Student: The target is a response regulator receiver protein from Salisediminibacterium, possibly a single domain of it: MTKRILVADDEQVLQMLIEDTLSDEGYDVTVVENGKRAKDMILDDSHRFDLVIVDYMMPELTGMEVIIAVKQTLSSPPPFLMLTARSLDSDASAYLDEGADGFMSKPFKPSDLVEKVADLL

The starting design is a 63-residue minibinder: SKEEIKEKIKKALKSMEKYVKFFLEDDDDEDPESKAKFMKKFIKRFIELIEKKIKELEEEENQ

Here is the predicted structure of the unmutated complex.
Amino acid sequence: MTKRILVADDEQVLQMLIEDTLSDEGYDVTVVENGKRAKDMILDDSHRFDLVIVDYMMPELTGMEVIIAVKQTLSSPPPFLMLTARSLDSDASAYLDEGADGFMSKPFKPSDLVEKVADLL
Amino acid sequence: SKEEIKEKIKKALKSMEKYVKFFLEDDDDEDPESKAKFMKKFIKRFIELIEKKIKELEEEENQ
């Protein structure tokens, strides 16, 4: 069964990087450009994602706001990987307290992304 | 608008520079041929993205 990954980020080059990297590993990747579309896709019964990768800062809804909204609505939400431009330890703790299942600092290597995604699936 | 499209192009170029520089500076134990193959594909997709945006800019100029 092919694992399905949703990627929410408004940076087009990063969208391409993530999509290329994860598709080469055999994942089915869907990309959306803002938090509202990410939330709508996750809550849509016609879609089931095995992992959601969200940027911390996005138009419409931030990554944190998406996680909160999904967890308030779904009894069994998918795991979330948060992307952030900062790597301070206090920021990482806040992401995990709000329900992110992992985080990754930008920029990142494709190999590090693959490893983190495999850990969360 | 033309200015919005131009700004998106500038952002994409700056982002691409950031990631290419990061890939070249980070000397890991990945196979060099695999890394080069990935970089070629990534660059080709980036060029296609930029070409699409230039075509959008040309369409705005028709008005």

How does it sit?

Tutor: Its two helices cover a hydrophobic patch formed by target V13, L14, M16, L17, P107 and P110, with salt bridges around the rim. Every structure and outcome here comes from computational prediction, with nothing measured in a lab.

Student: The first trial makes binder mutations A12N and M16Y in helix 1. A12 grazes target V13, and the binder's M16 packs against it.

Tutor: Predicted binding is stronger, so this becomes the parent sequence. N12 hydrogen-bonds to target Q12 and packs on V13, while Y16 only brushes V13. The new bond may explain the gain, though neither mutation is tested alone.

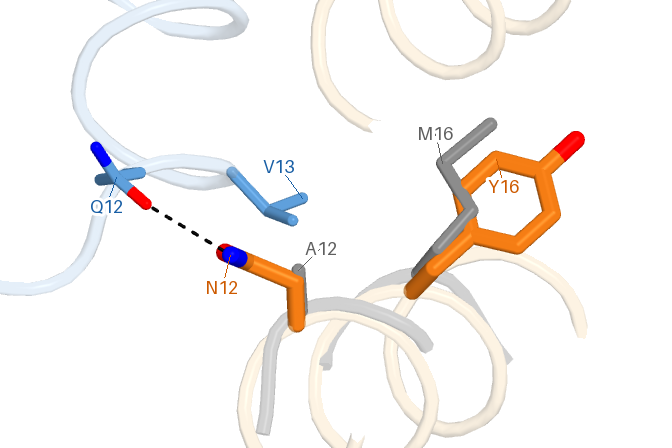
A12N and M16Y by target Q12 and V13, with old side chains gray, new ones orange and target residues blue. The close-ups each come from a single predicted structure, whose polar contacts are dashed; the description keeps to bonds found in a majority of the models.

Student: What about D28Y in the loop and K41H in helix 2? The old residues form salt bridges with target K109 and D24, respectively.

Tutor: Predicted binding is about the same, and the parent sequence stays. Both bridges vanish, suggesting that these exposed charge pairs are dispensable.

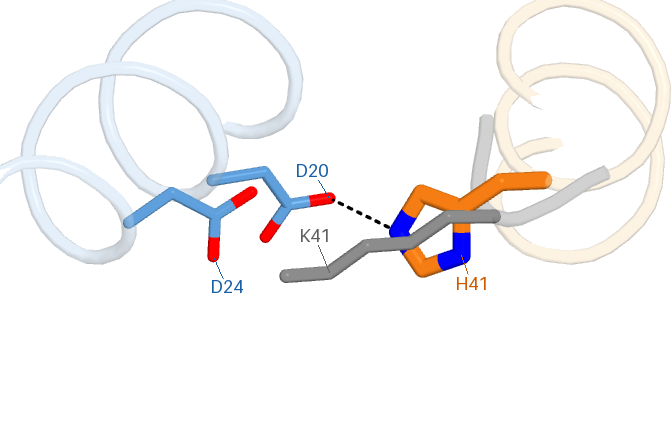
K41H near target D20 and D24.

Student: Next come N12Q and R45V. N12 bonds to target Q12; R45, in helix 2, packs on target M16 and pairs with D20.

Tutor: These are expected to hurt badly. No reliable pose emerges, so explanations are tentative: valine cannot pair with an acid, and glutamine may overreach.

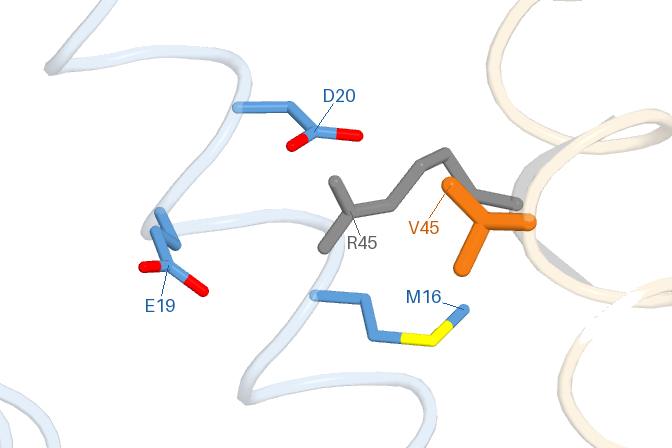
R45V laid onto the earlier pose, near target M16, E19 and D20.

Student: And F23L with F46W? F23, in helix 1, touches target L17 and P110; F46, in helix 2, touches V13.

Tutor: Predicted binding is weaker. L23 loses target L17, and W46 only skims V13 and M16. Either could loosen the hydrophobic packing.

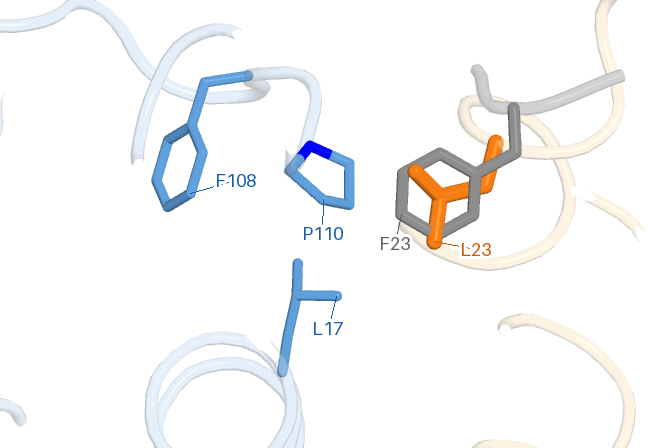
F23L beside target L17, F108 and P110.

Student: F38Y adds a hydroxyl to a helix 2 ring lying against target L17 and P110.

Tutor: It is expected to help and joins the parent sequence. Y38 keeps only P110, while binder Y19 gains target F108, and binder D27 and E30 take over from D28 in pairing with target K109. The benefit may come from this resettling.

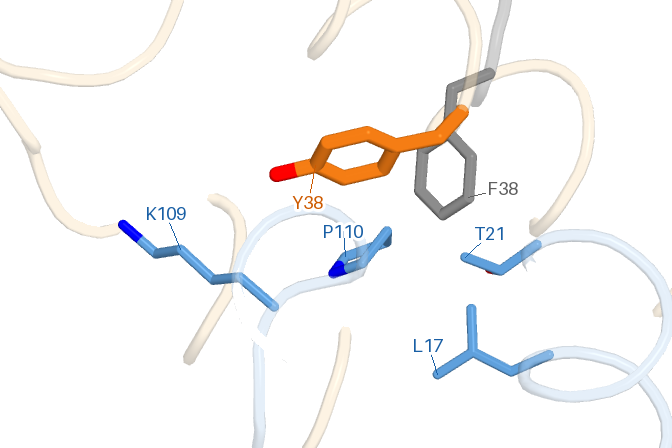
F38Y among target L17, T21, K109 and P110.

Student: Now K11E and S15V, in helix 1. K11 pairs with target D10; S15 hydrogen-bonds to target E11 and touches V13.

Tutor: Predicted binding strengthens, and both are carried forward. The binder's E11 has no lasting contact, but V15 packs against target E11, V13 and L14. Covering hydrophobic surface plausibly outweighs the lost polar bonds, although the pair shares the credit.

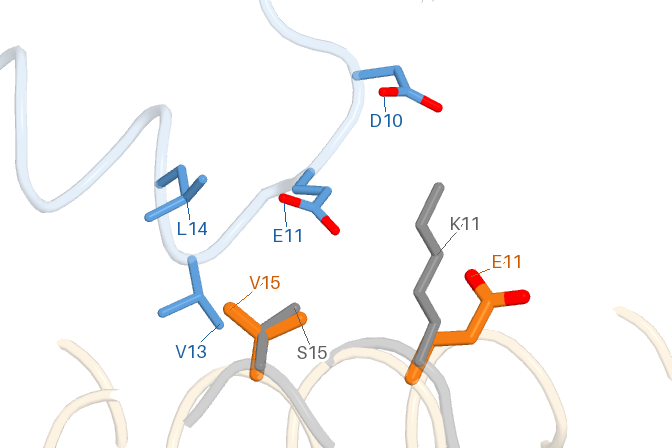
S15V and K11E near target D10, E11, V13 and L14.

Student: What about K18I in helix 1 and L49F in helix 2? K18 rests on target P107, and L49 on Q12 and V13.

Tutor: The pair is expected to hurt. Both keep their partners, but binder V15 loses target V13 and L14, perhaps because the helices shift.

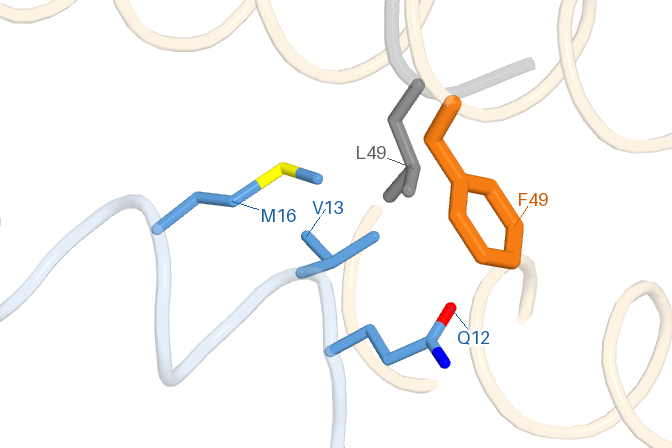
L49F near target Q12, V13 and M16.

Student: Then K8R and F42L. K8, in helix 1, touches target Q12; F42, in helix 2, spans target V13, M16 and L17.

Tutor: Predicted binding is much weaker. R8 has no stable contact, and L42 hardly reaches V13. Leucine probably underfills the patch's center, though R8 may contribute.

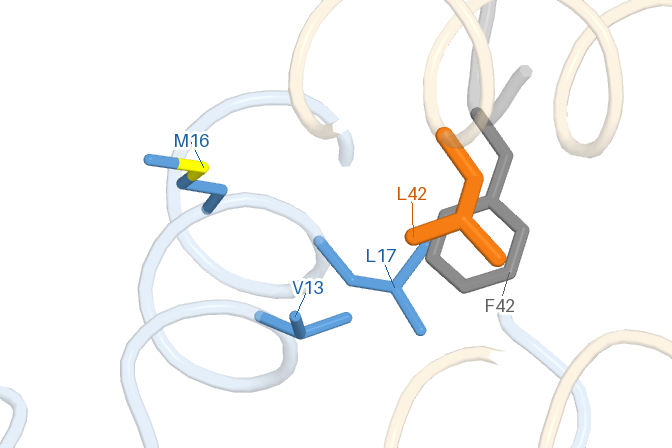
F42L facing target V13, M16 and L17.

Student: How about F23W and P32E? F23 now touches target L17, K109 and P110; P32, in helix 2, makes no regular contact.

Tutor: Predicted binding weakens. W23 keeps those partners and hydrogen-bonds to the backbone of target F108, while E32 stays clear. The contacts don't readily explain this; losing proline might alter the binder's own shape.

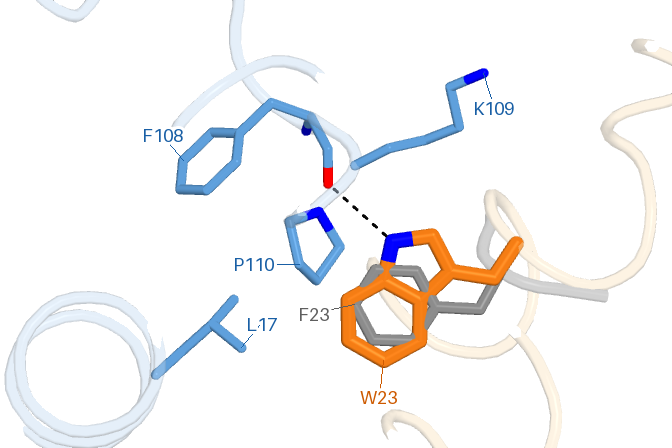
F23W beside target L17, F108, K109 and P110.

Student: Next, N12Q with F22D. N12 contacts target Q12 and V13; F22, in helix 1, lies along target P107, F108 and K109.

Tutor: They are expected to hurt greatly, and the complex cannot be placed with confidence. Aspartate likely suits that mostly nonpolar ledge poorly, but N12Q also features in an earlier large loss.

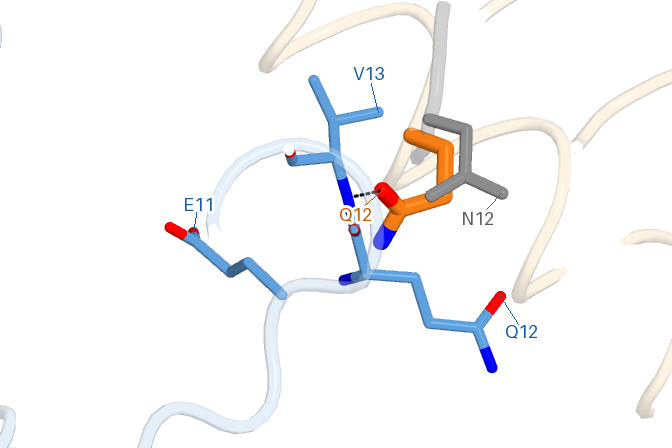
N12Q near target E11, Q12 and V13.

Student: What does Y38L do alone? Y38 sits on target P110.

Tutor: Predicted binding is weaker. L38 still touches P110, but binder E30 loses its bridge to target K109. An aromatic face may fit the proline ring better and help position the binder's loop.

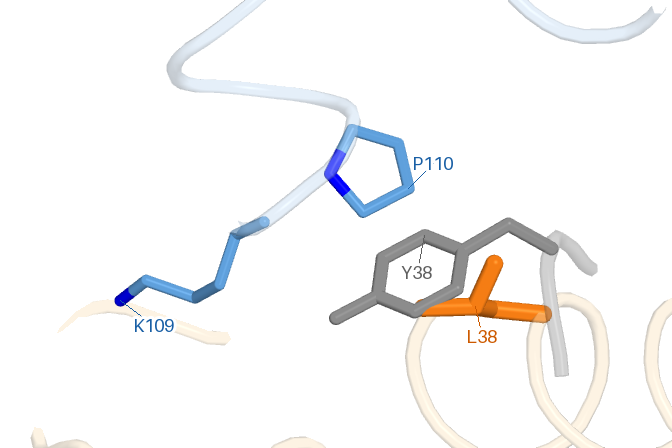
Y38L by target K109 and P110.

Student: Now F42H and F46W. Both phenylalanines touch target V13, and F42 also covers M16 and L17.

Tutor: Predicted binding is far weaker. H42 keeps L17 and hydrogen-bonds to target T21; W46 spreads over V13, M16 and L17 and bonds to V13's backbone. These additions apparently cannot make up for a more polar ring at the center, though W46 may itself fit poorly.

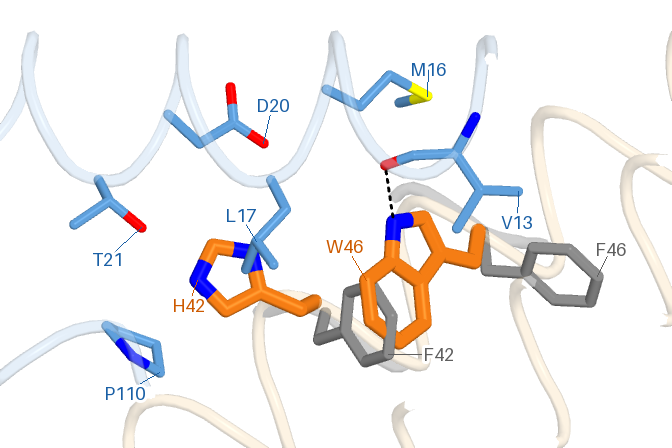
F42H and F46W amid target V13, M16, L17, D20, T21 and P110.

Student: And D26N? This loop aspartate has no consistent target contact.

Tutor: Predicted binding is essentially unchanged, so the parent sequence stands. N26's backbone bonds to target K109, while the bridges from binder D27 and E30 disappear. The loop's contacts seem interchangeable.

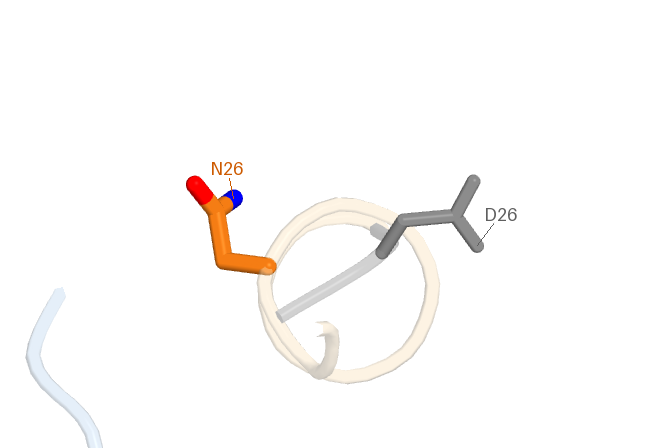
D26N, with the old binder laid onto the new pose and no target residue close enough to draw.

Student: Next are K18R and Y19D in helix 1. K18 touches target P107; Y19 reaches L14, L17, P107 and F108.

Tutor: They are expected to hurt severely, and no trustworthy pose results. I suspect Y19D more, since it would put a charge among hydrophobic residues, but it isn't isolated.

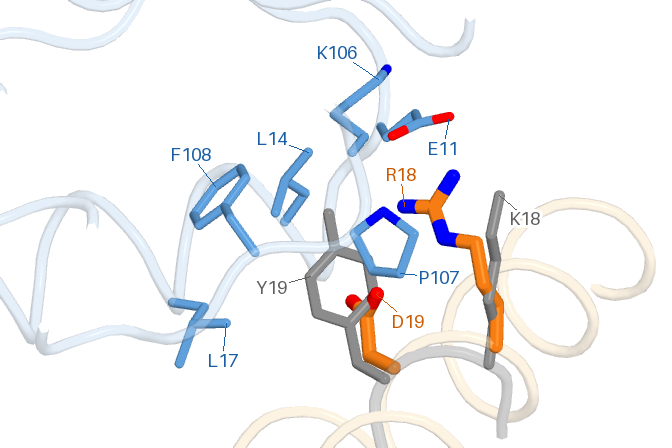
Y19D and K18R near target E11, L14, L17, K106, P107 and F108.

Student: What about K41Y and F42Y? K41 contacts target D20 and D24; F42 covers V13, M16 and L17.

Tutor: Predicted binding is much weaker, with the pose again uncertain. Position 41 tolerates histidine, so burying a hydroxyl at 42 seems the likelier cost, although Y41 could crowd the rim.

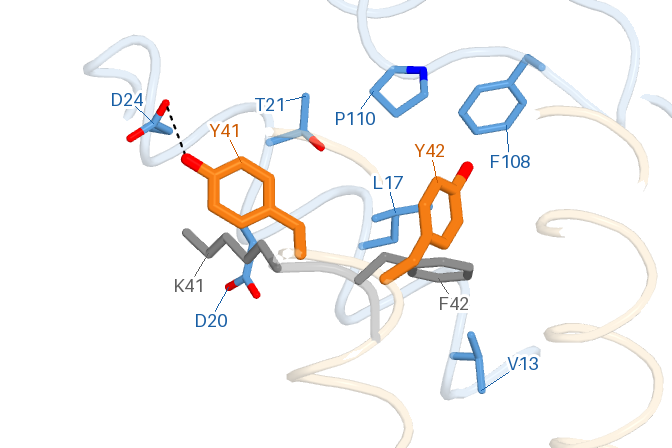
F42Y and K41Y near target V13, L17, D20, T21, D24, F108 and P110.

Student: Then K8R with F42N, replacing K8 on target Q12 and F42 on that same central patch.

Tutor: The pair is expected to hurt a great deal. R8 just grazes target Q12, and N42 scarcely meets M16, L17 and D20. A small amide probably leaves the patch poorly covered.

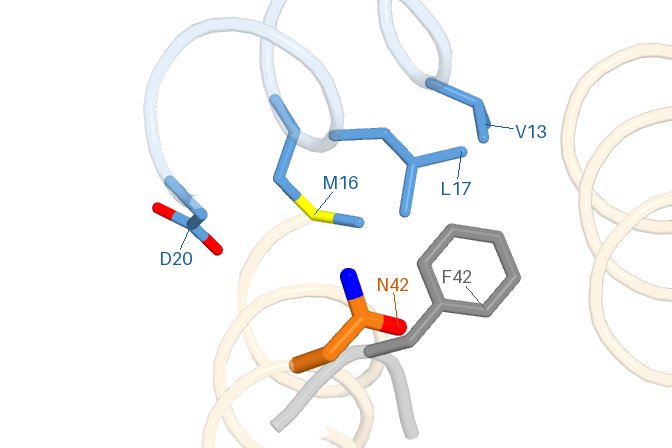
F42N facing target V13, M16, L17 and D20.

Student: How do F22W and R45D fare? F22 lines target P107, F108 and K109; R45 touches target M16 and pairs with D20.

Tutor: Predicted binding is far weaker. W22 shifts to K109 and P110, and D45 puts a negative charge beside target D20. Repulsion and displaced packing could both contribute.

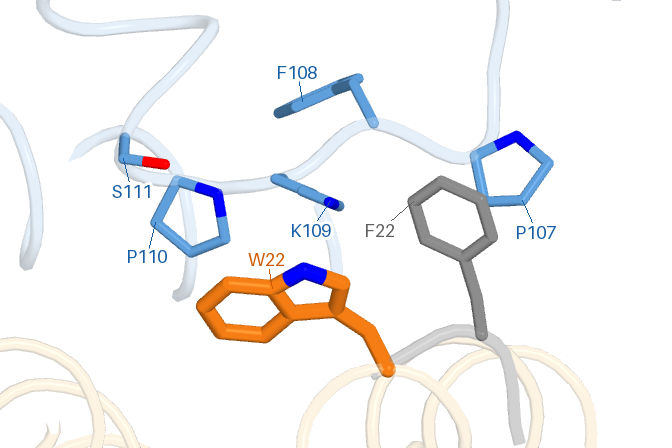
F22W along target P107, F108, K109, P110 and S111.

Student: And Y19F with L49I? Y19 contacts target L14, L17, P107 and F108; L49 contacts Q12 and V13.

Tutor: These are expected to hurt. F19 keeps every partner and I49 adds target M16, but binder F42 loses M16, and binder N12 trades its bond with target Q12 for one to V13's backbone. Either mutation could be responsible.

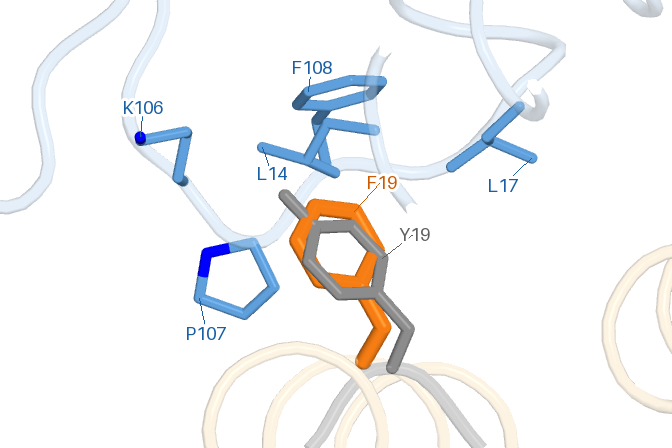
Y19F among target L14, L17, K106, P107 and F108.

Student: What about L49V alone, at that spot against target Q12 and V13?

Tutor: Predicted binding is weaker. V49 also picks up target M16, with the same changes at binder F42 and N12. With phenylalanine and isoleucine also appearing in weaker designs, leucine's particular shape may seat the helices best.

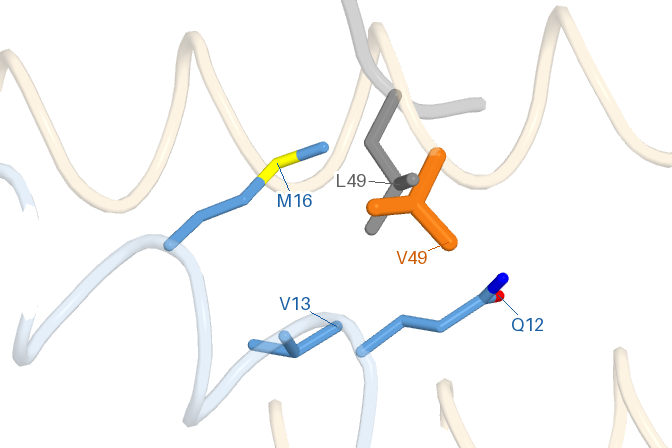
L49V near target Q12, V13 and M16.

Student: Which design comes out best?

Tutor: The one carrying K11E, A12N, S15V, M16Y and F38Y. Its modelled interface is confident, and its predicted binding is far stronger than the starting design's: SKEEIKEKIKENLKVYEKYVKFFLEDDDDEDPESKAKYMKKFIKRFIELIEKKIKELEEEENQ

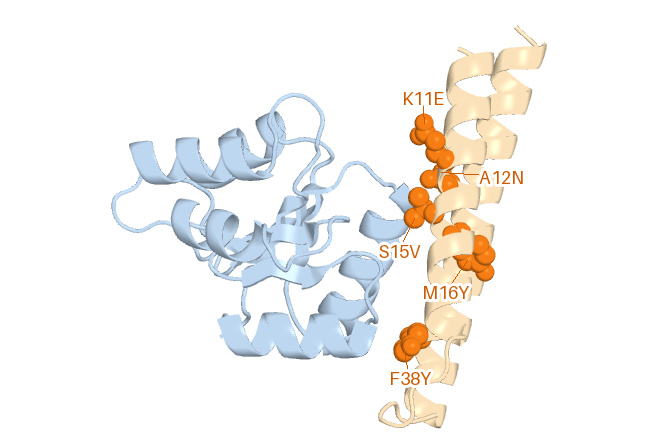
The final complex, with the target pale blue, the binder pale orange and side chains that differ from the start as orange spheres.

Student: So what does this target want from a binder?

Tutor: The predictions favor a close-fitting aromatic core: binder F42 over target V13, M16 and L17, F46 on V13, and Y19, F22 and F23 along target L14, L17 and P107 through P110. Around it, they favor tyrosine at 38, leucine at 49, a small hydrophobic residue at 15, asparagine at 12 to bond with target Q12, and arginine at 45 facing target D20. The loop and position 41 appear more forgiving.

They disfavor shrinking the core rings, enlarging them to tryptophan, making position 42 polar, and placing acids at 19, 22 or 45. Most of that evidence comes from paired mutations, so the individual preferences at 38 and 49 are the best supported.